Scientist: The target is a NadR-like protein from Desulfovibrionaceae: MPTRIVILGSESTGKTTLAIKLAEYFKVDFAKEYLREYFEMKNGILTIDDAIPIAMGQLENERLLEKKGYAPLICDTDIISSIVYSKYYFGKCPAWIEDQFSKRSRTHYLLCDIDVPWVADGQRDKPEKREHMQNLFLNELRARNMSFDIISGDIETRLEKSVSIISDL

The starting nanobody, numbered sequentially, is: QVQLVESGGGLVQAGGSLRLSCAASGSTDSILNMGWYRQAPGKERELVAAILLSDGLPYYADSVKGRFTISRDNAKNTVYLQMNSLKPEDTAVYYCAALRRRSGPYYWGQGTQVTVSS

The predicted pose of the binder on its target:
């Protein structure tokens, strides 16, 4: 099983841009964040009952890429986001999601820093919430002793650092 | 588009068993996973069980764990829900659901009635 490279971060941190660039560099595809697709489908109205379908969608995106034999396996987030967001919005996380998280294959996280300019695009959350959510991601990674690096700088700097990190894994 | 056709519902006494089937047809490459929801009278629709089509990883709601088993036959684009040790509180309309790969709503079946008499 190839090491899963998971790009993590709050909204507007350049997470998806880095995922695209890494996929281009390694000539693979990447597992897209399923929460975004589900959120649009539900018109932005989510409850705790949505956590399972979202987590299953994210897992299936990863599994489809695994079956294609891509290496490295590049993911635009994974179910750690389900854990963080479920705790934040609903005060709890379904036990099934915790169980699936504990059974993950070898993973390294690239946590995108908040040094990318926040883009005010209408109804998005304020910059203070971005920093708060970022701290929740960082705290979760540390609490679970996950392997990670913080990725800062412009997109070319982020790409170069990320490629170097992935190459040393 | 995708069409979902449920079968296997009916009337059964408590303690009995039923097997639901859901066959998917059409653009089935747009389906990410499949599962079963149910809705009892006066209650909200709830997720009962779901299965990843890629590797068969299942999810079960606590209320059915140990009694229901979800399985798949990818060659037939079909999922099954084996319902054992049925209880009156399992009485509901059971809906097959397919989670879309891209944004948009679930694909839904028309539903099949399951009635468990005491």
């Amino acid at each position: 099983m190839p090491t899963r490279i998971v790009i993590l971060g709050s909204e507007s941190t350049g997470k998806t841009t880095l995922a695209i660039k890494l996929a281009e560099y390694f000539k693979v595809d990447f597992a897209k964040e399923y929460l975004r697709e589900y959120f649009e489908m539900k018109n932005g109205i989510l409850t705790i009952d949505d956590a399972i379908p979202i987590a299953m969608g994210q897992l299936e995106n990863e599994r489809l890429l695994e079956k294609k034999g891509y290496a490295p396996l590049i993911c635009d987030t994974d179910i750690i986001s389900s854990i963080v967001y479920s705790k934040y919005y609903f005060g709890k996380c379904p036990a099934w999601i915790e169980d699936q998280f504990s059974k993950r294959s070898r993973t390294h996280y690239l946590l995108c820093d908040i040094d990318v300019p926040w883009v005010a695009d209408g109804q998005r959350d304020k910059p203070e919430k971005r920093e708060h959510m970022q701290n929740l991601f960082l705290n979760e990674l540390r609490a679970r002793n996950m392997s990670f690096d913080i990725i800062s700088g412009d997109i070319e700097t982020r790409l170069e650092k990320s490629v170097s990190i992935i190459s040393d894994l | 588009q995708v069409q979902l056709v449920e079968s296997g519902g009916g009337l059964v006494q408590a303690g009995g068993s039923l097997r639901l089937s859901c066959a998917a047809s059409g653009s089935t490459d747009s389906i990410l996973n499949m599962g079963w929801y149910r809705q009892a009278p006066g209650k909200e629709r709830e997720l009962v069980a779901a299965i990843l089509l890629s590797d068969g990883l299942p999810y079960y709601a606590d209320s059915v764990k140990g009694r229901f088993t979800i399985s798949r036959d990818n060659a037939k684009n079909t999922v099954y829900l084996q319902m054992n040790s049925l209880k009156p509180e399992d009485t509901a309309v059971y809906y097959c659901a397919a989670l879309r790969r891209r944004s948009g709503p679930y694909y839904w079946g028309q539903g099949t009635q399951v009635t468990v008499s005491s």

Colleague: Every structure and binding change here is a model's prediction, not an observation.

Scientist: What does Y59D/Y106S do?

Colleague: Computed binding drops sharply, with no reliable pose. The binder's Tyr59 in CDR2 lies against the target's Ile52, Met56 and Trp96, and Tyr106 in CDR3 against its Tyr38. Small polar replacements probably leave those hydrophobic surfaces uncovered.

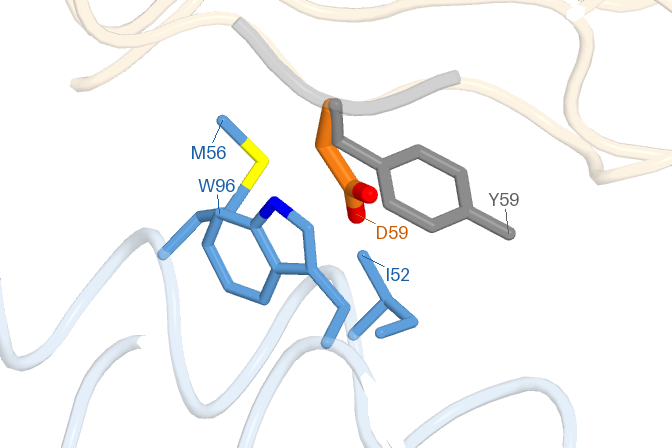
Y59D laid onto the parent's pose near target Ile52, Met56 and Trp96, with the old side chain gray, the new orange and target residues blue. Dashes in these pictures mark polar contacts in a single prediction; some don't hold up in repeat predictions, and the text doesn't count them.

Scientist: And L53D, in CDR2?

Colleague: It scores far below the parent. Leu53 only grazes the target's Glu60. Asp53 gains a backbone hydrogen bond there, but the pose shifts, and despite new contacts elsewhere, binder Leu32 and Ala50 lose target Tyr34 and Met56, respectively. Neighboring acids may repel.

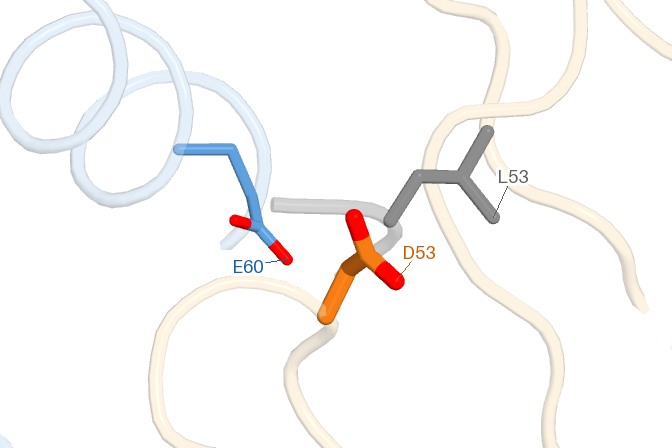
L53D beside target Glu60.

Scientist: How about R102I, in CDR3?

Colleague: Computed binding is essentially unchanged. Arg102 sits near the target's Lys32, another positive charge. Isoleucine removes that pairing but finds no lasting contact, so the repulsion seems minor.

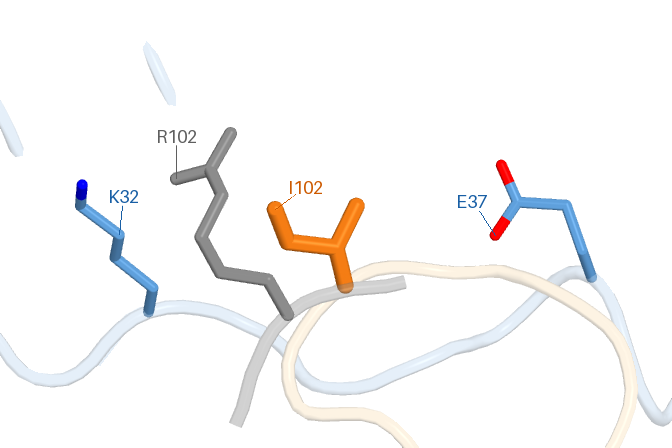
R102I with target Lys32 and Glu37.

Scientist: What happens with L32R/Y59L/S103N?

Colleague: The model makes it far less likely to bind and cannot place it reliably. In the parent, CDR1's Leu32 rests on the target's Tyr34 and Glu60, and CDR3's Ser103 hydrogen-bonds through backbone to its Glu37. Burying arginine could be costly, as could losing Tyr59's ring.

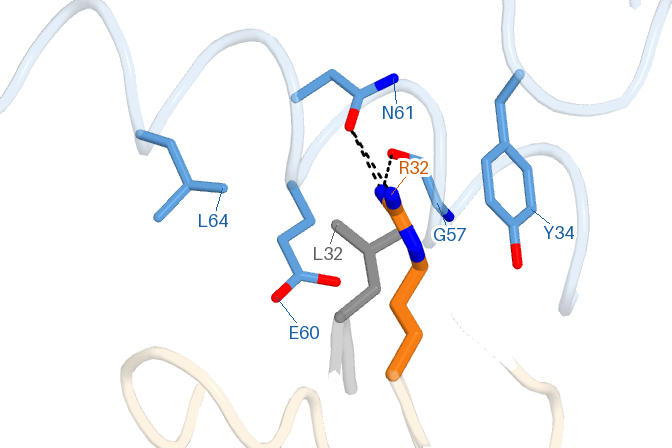
L32R near target Tyr34, Gly57 and Glu60.

Scientist: And S54H/R100Y/S103I?

Colleague: That is expected to hurt badly, with no dependable pose. The binder's Ser54 hydrogen-bonds to the target's Glu60 and Lys67, while Arg100 and Ser103 make backbone-mediated bonds to its Tyr34 and Glu37. Bulkier replacements for the serines might crowd these contacts.

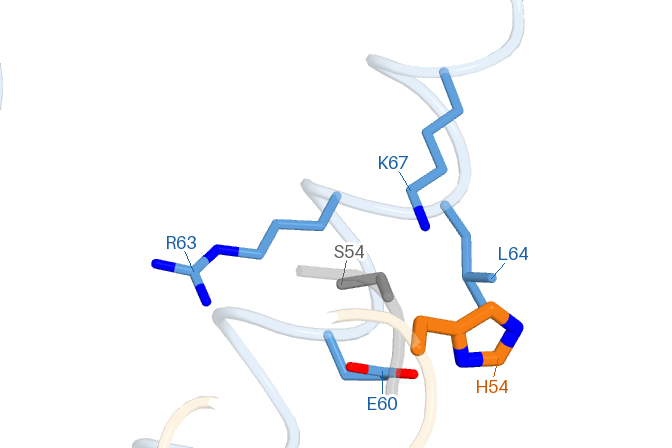
S54H near target Glu60, Arg63 and Lys67.

Scientist: What about L32I/Y59S/G104M?

Colleague: It is computed to be strongly unfavorable, and the pose is uncertain. Serine cannot cover Tyr59's hydrophobic patch, isoleucine reshapes the contact with the target's Tyr34, and methionine adds bulk where CDR3's Gly104 brushes its Met41. Any could contribute.

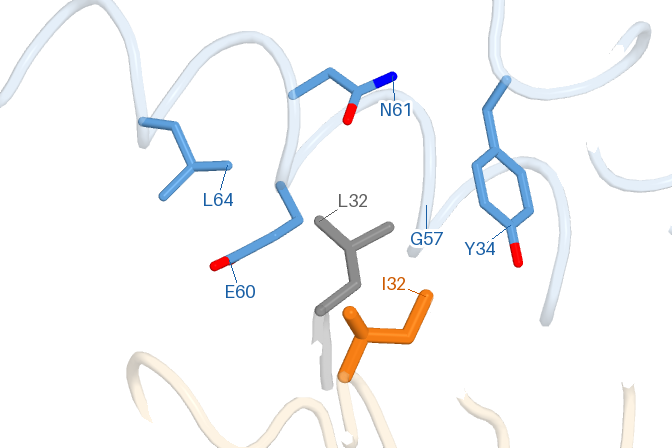
L32I near target Tyr34, Gly57 and Glu60.

Scientist: How does L52K/S54H/L99Y fare?

Colleague: Computed binding goes down. CDR2's Leu52 covers the target's Met56, Leu59 and Glu60. Lysine gains a salt bridge to Glu60 but loses Leu59 and approaches the positive Arg63. His54 keeps a hydrogen bond to Glu60, while CDR3's residue 99 leaves target Tyr34 and Tyr38 for Pro53. The lost packing may outweigh the salt bridge.

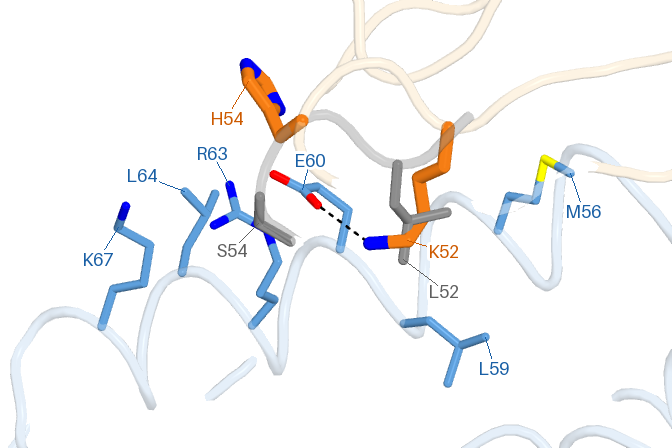
L52K and S54H with target Met56, Leu59, Glu60 and Arg63.

Scientist: And D55E/Y59V/L99F?

Colleague: It scores well below the parent, without a trustworthy pose. The mutations alter CDR2's Asp55, which forms a salt bridge with the target's Arg63, along with the packing residues Tyr59 and Leu99. Valine may be too short to replace tyrosine, though that effect isn't isolated.

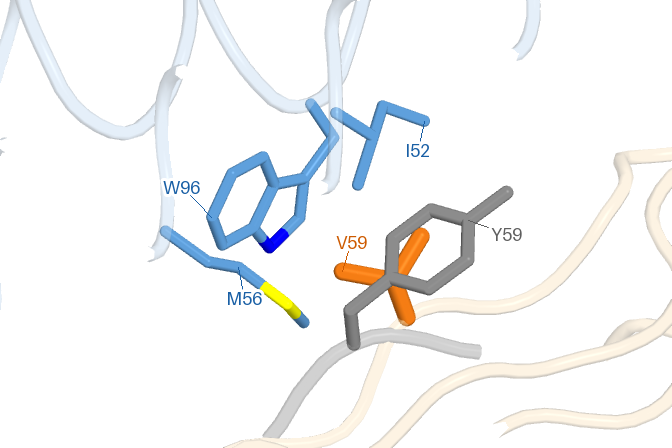
Y59V near target Ile52, Met56 and Trp96.

Scientist: What does P105Q do in CDR3?

Colleague: Computed binding goes up, and this becomes the parent. Both proline and glutamine only skim the target's Met41, so local contacts don't explain it. Elsewhere, binder Asn33 reaches target Met56 as Leu52 and Tyr59 leave it, and framework Leu47 gains target Asp49. Removing proline may let the loop settle differently.

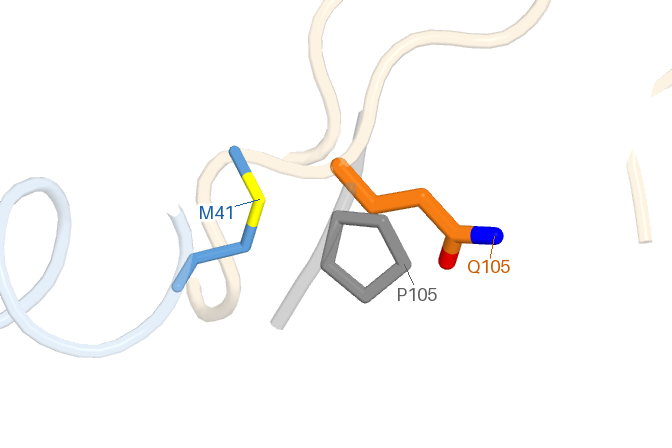
P105Q beside target Met41.

Scientist: What about N33L/R101L?

Colleague: The pair is expected to help, and both mutations carry forward. In CDR1, Leu33 keeps asparagine's contact with the target's Met56 and adds Pro53. In CDR3, Leu101 gives up arginine's salt bridge to target Glu60 but packs against Glu60 and Tyr34, retaining the backbone hydrogen bond to Tyr34. Binder Asp55 also loses its salt bridge, so nonpolar coverage seems to matter more here.

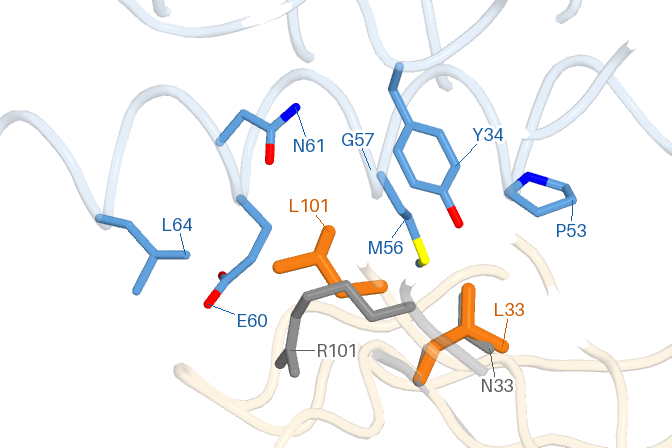
R101L and N33L with target Tyr34, Pro53, Met56 and Glu60.

Scientist: And L33I/Y106A?

Colleague: By the model, it is less likely to bind. Ile33 still meets the target's Pro53 and Met56, although binder Leu32 slips off Met56 and Gly57. Alanine forfeits Tyr106's hydrogen bond to target Tyr38 and its packing on Tyr38 and Lys42, plausibly the larger cost.

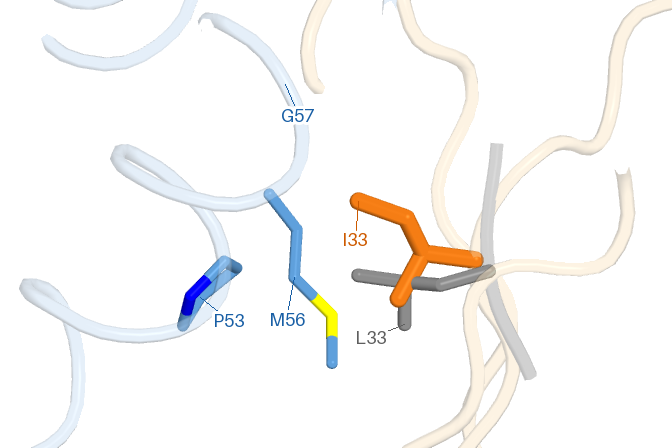
L33I with target Pro53, Met56 and Gly57.

Scientist: What about Y106W?

Colleague: It scores level with the parent, so tyrosine stays. Tryptophan preserves the hydrogen bond and packing with the target's Tyr38, trading Lys42 for Pro53. Either aromatic donor seems to suit this spot.

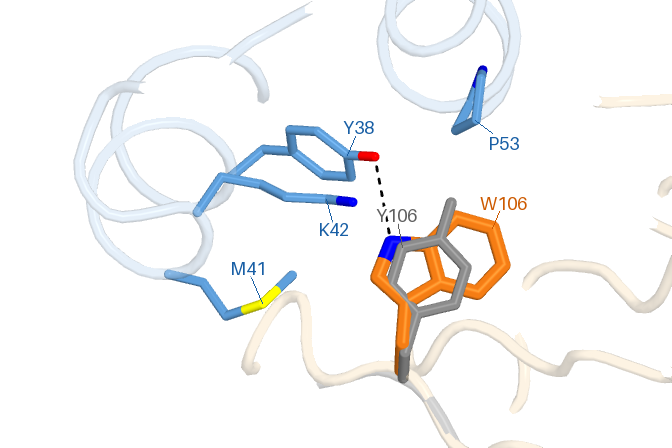
Y106W with target Tyr38, Lys42 and Pro53.

Scientist: How does L33R/L101V/S103Y do?

Colleague: Computed binding falls steeply, and no convincing pose emerges. Arg33 would put a charge against the target's nonpolar Pro53 and Met56, and Val101 has less reach toward its Tyr34. Tyr103 adds bulk where serine now only grazes target Glu37 and Met41. Their effects can't be separated.

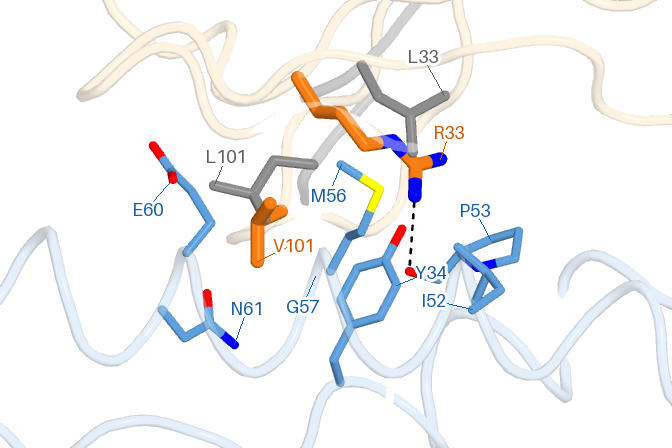
L101V and L33R near target Tyr34, Pro53, Met56 and Glu60.

Scientist: And D55T/R102K/G104K?

Colleague: That is computed to be favorable and becomes the parent. Binder positions 55 and 102 remain marginal, near the target's Arg63 and Glu37 respectively. Unlike glycine, Lys104 lies along target Tyr34, Tyr38 and Met41 and forms a salt bridge with Glu37. It is the likeliest contributor, though never tried alone.

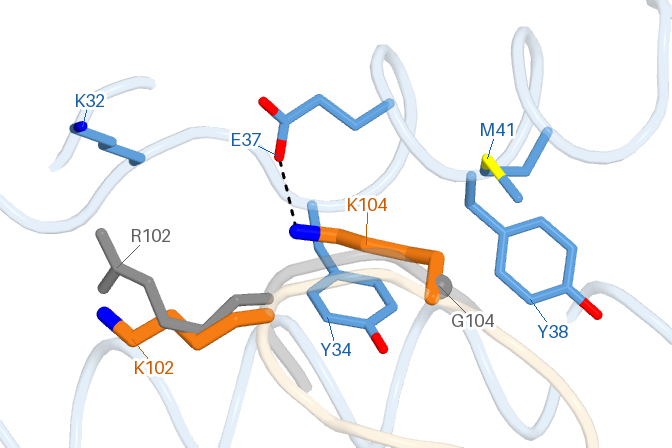
G104K and R102K with target Tyr34, Glu37, Tyr38 and Met41.

Scientist: What happens with L33N/Y59L?

Colleague: It is expected to hurt greatly, and the pose becomes unreliable. Asn33 removes leucine's nonpolar cover of the target's Pro53 and Met56, while Leu59 replaces the ring against its Ile52 and Trp96. Earlier parents hold a pose with Asn33, which casts suspicion on Y59L.

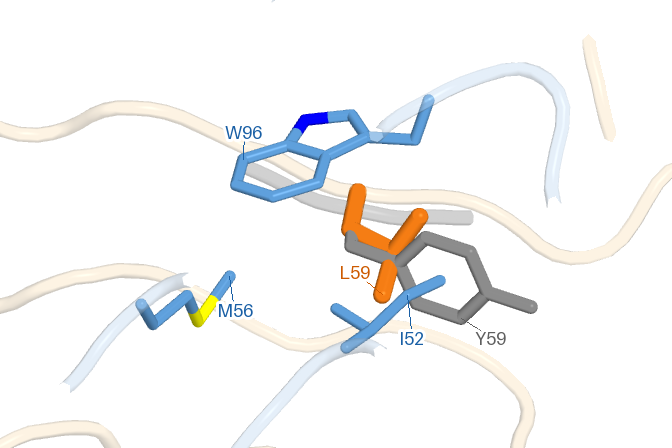
Y59L near target Ile52, Met56 and Trp96.

Scientist: Which design comes out best overall?

Colleague: The one carrying N33L/D55T/R101L/R102K/G104K/P105Q, which has a confidently modelled interface and predicted binding far above the start: QVQLVESGGGLVQAGGSLRLSCAASGSTDSILLMGWYRQAPGKERELVAAILLSTGLPYYADSVKGRFTISRDNAKNTVYLQMNSLKPEDTAVYYCAALRLKSKQYYWGQGTQVTVSS

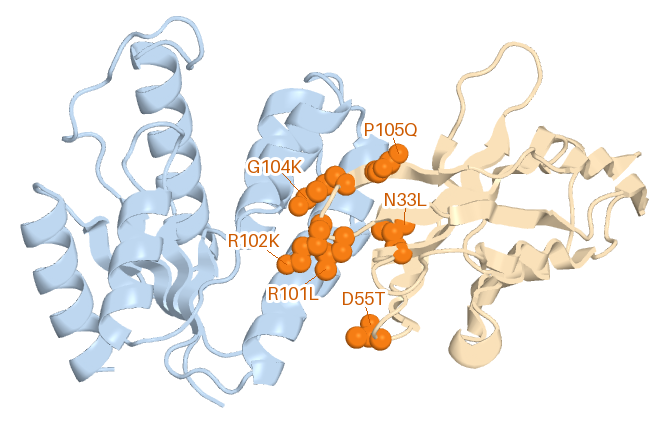
The final complex, with the target pale blue, the binder pale orange and side chains that differ from the start as orange spheres.

Scientist: So what does this target want from a binder?

Colleague: The predictions favor hydrophobic coverage of its helices: leucines at binder positions 32, 33, 52, 99 and 101, spanning target Tyr34, Tyr38, Pro53 and Met56. They favor Tyr59 against the target's Ile52 and Trp96, and tyrosine or tryptophan at 106 against its Tyr38. Polar support comes from binder Ser54, bonding to target Glu60 and Arg63, and Lys104, which combines packing with a salt bridge to target Glu37. Binder position 102 appears tolerant, and glutamine is preferred to proline at 105.

They argue against aspartate at binder position 53 and, less certainly, against charges at 32, 33 or 52 and small residues at 106. Every variant lacking Tyr59 scores far below its parent, though always with other mutations present, so keeping that ring is the cautious choice.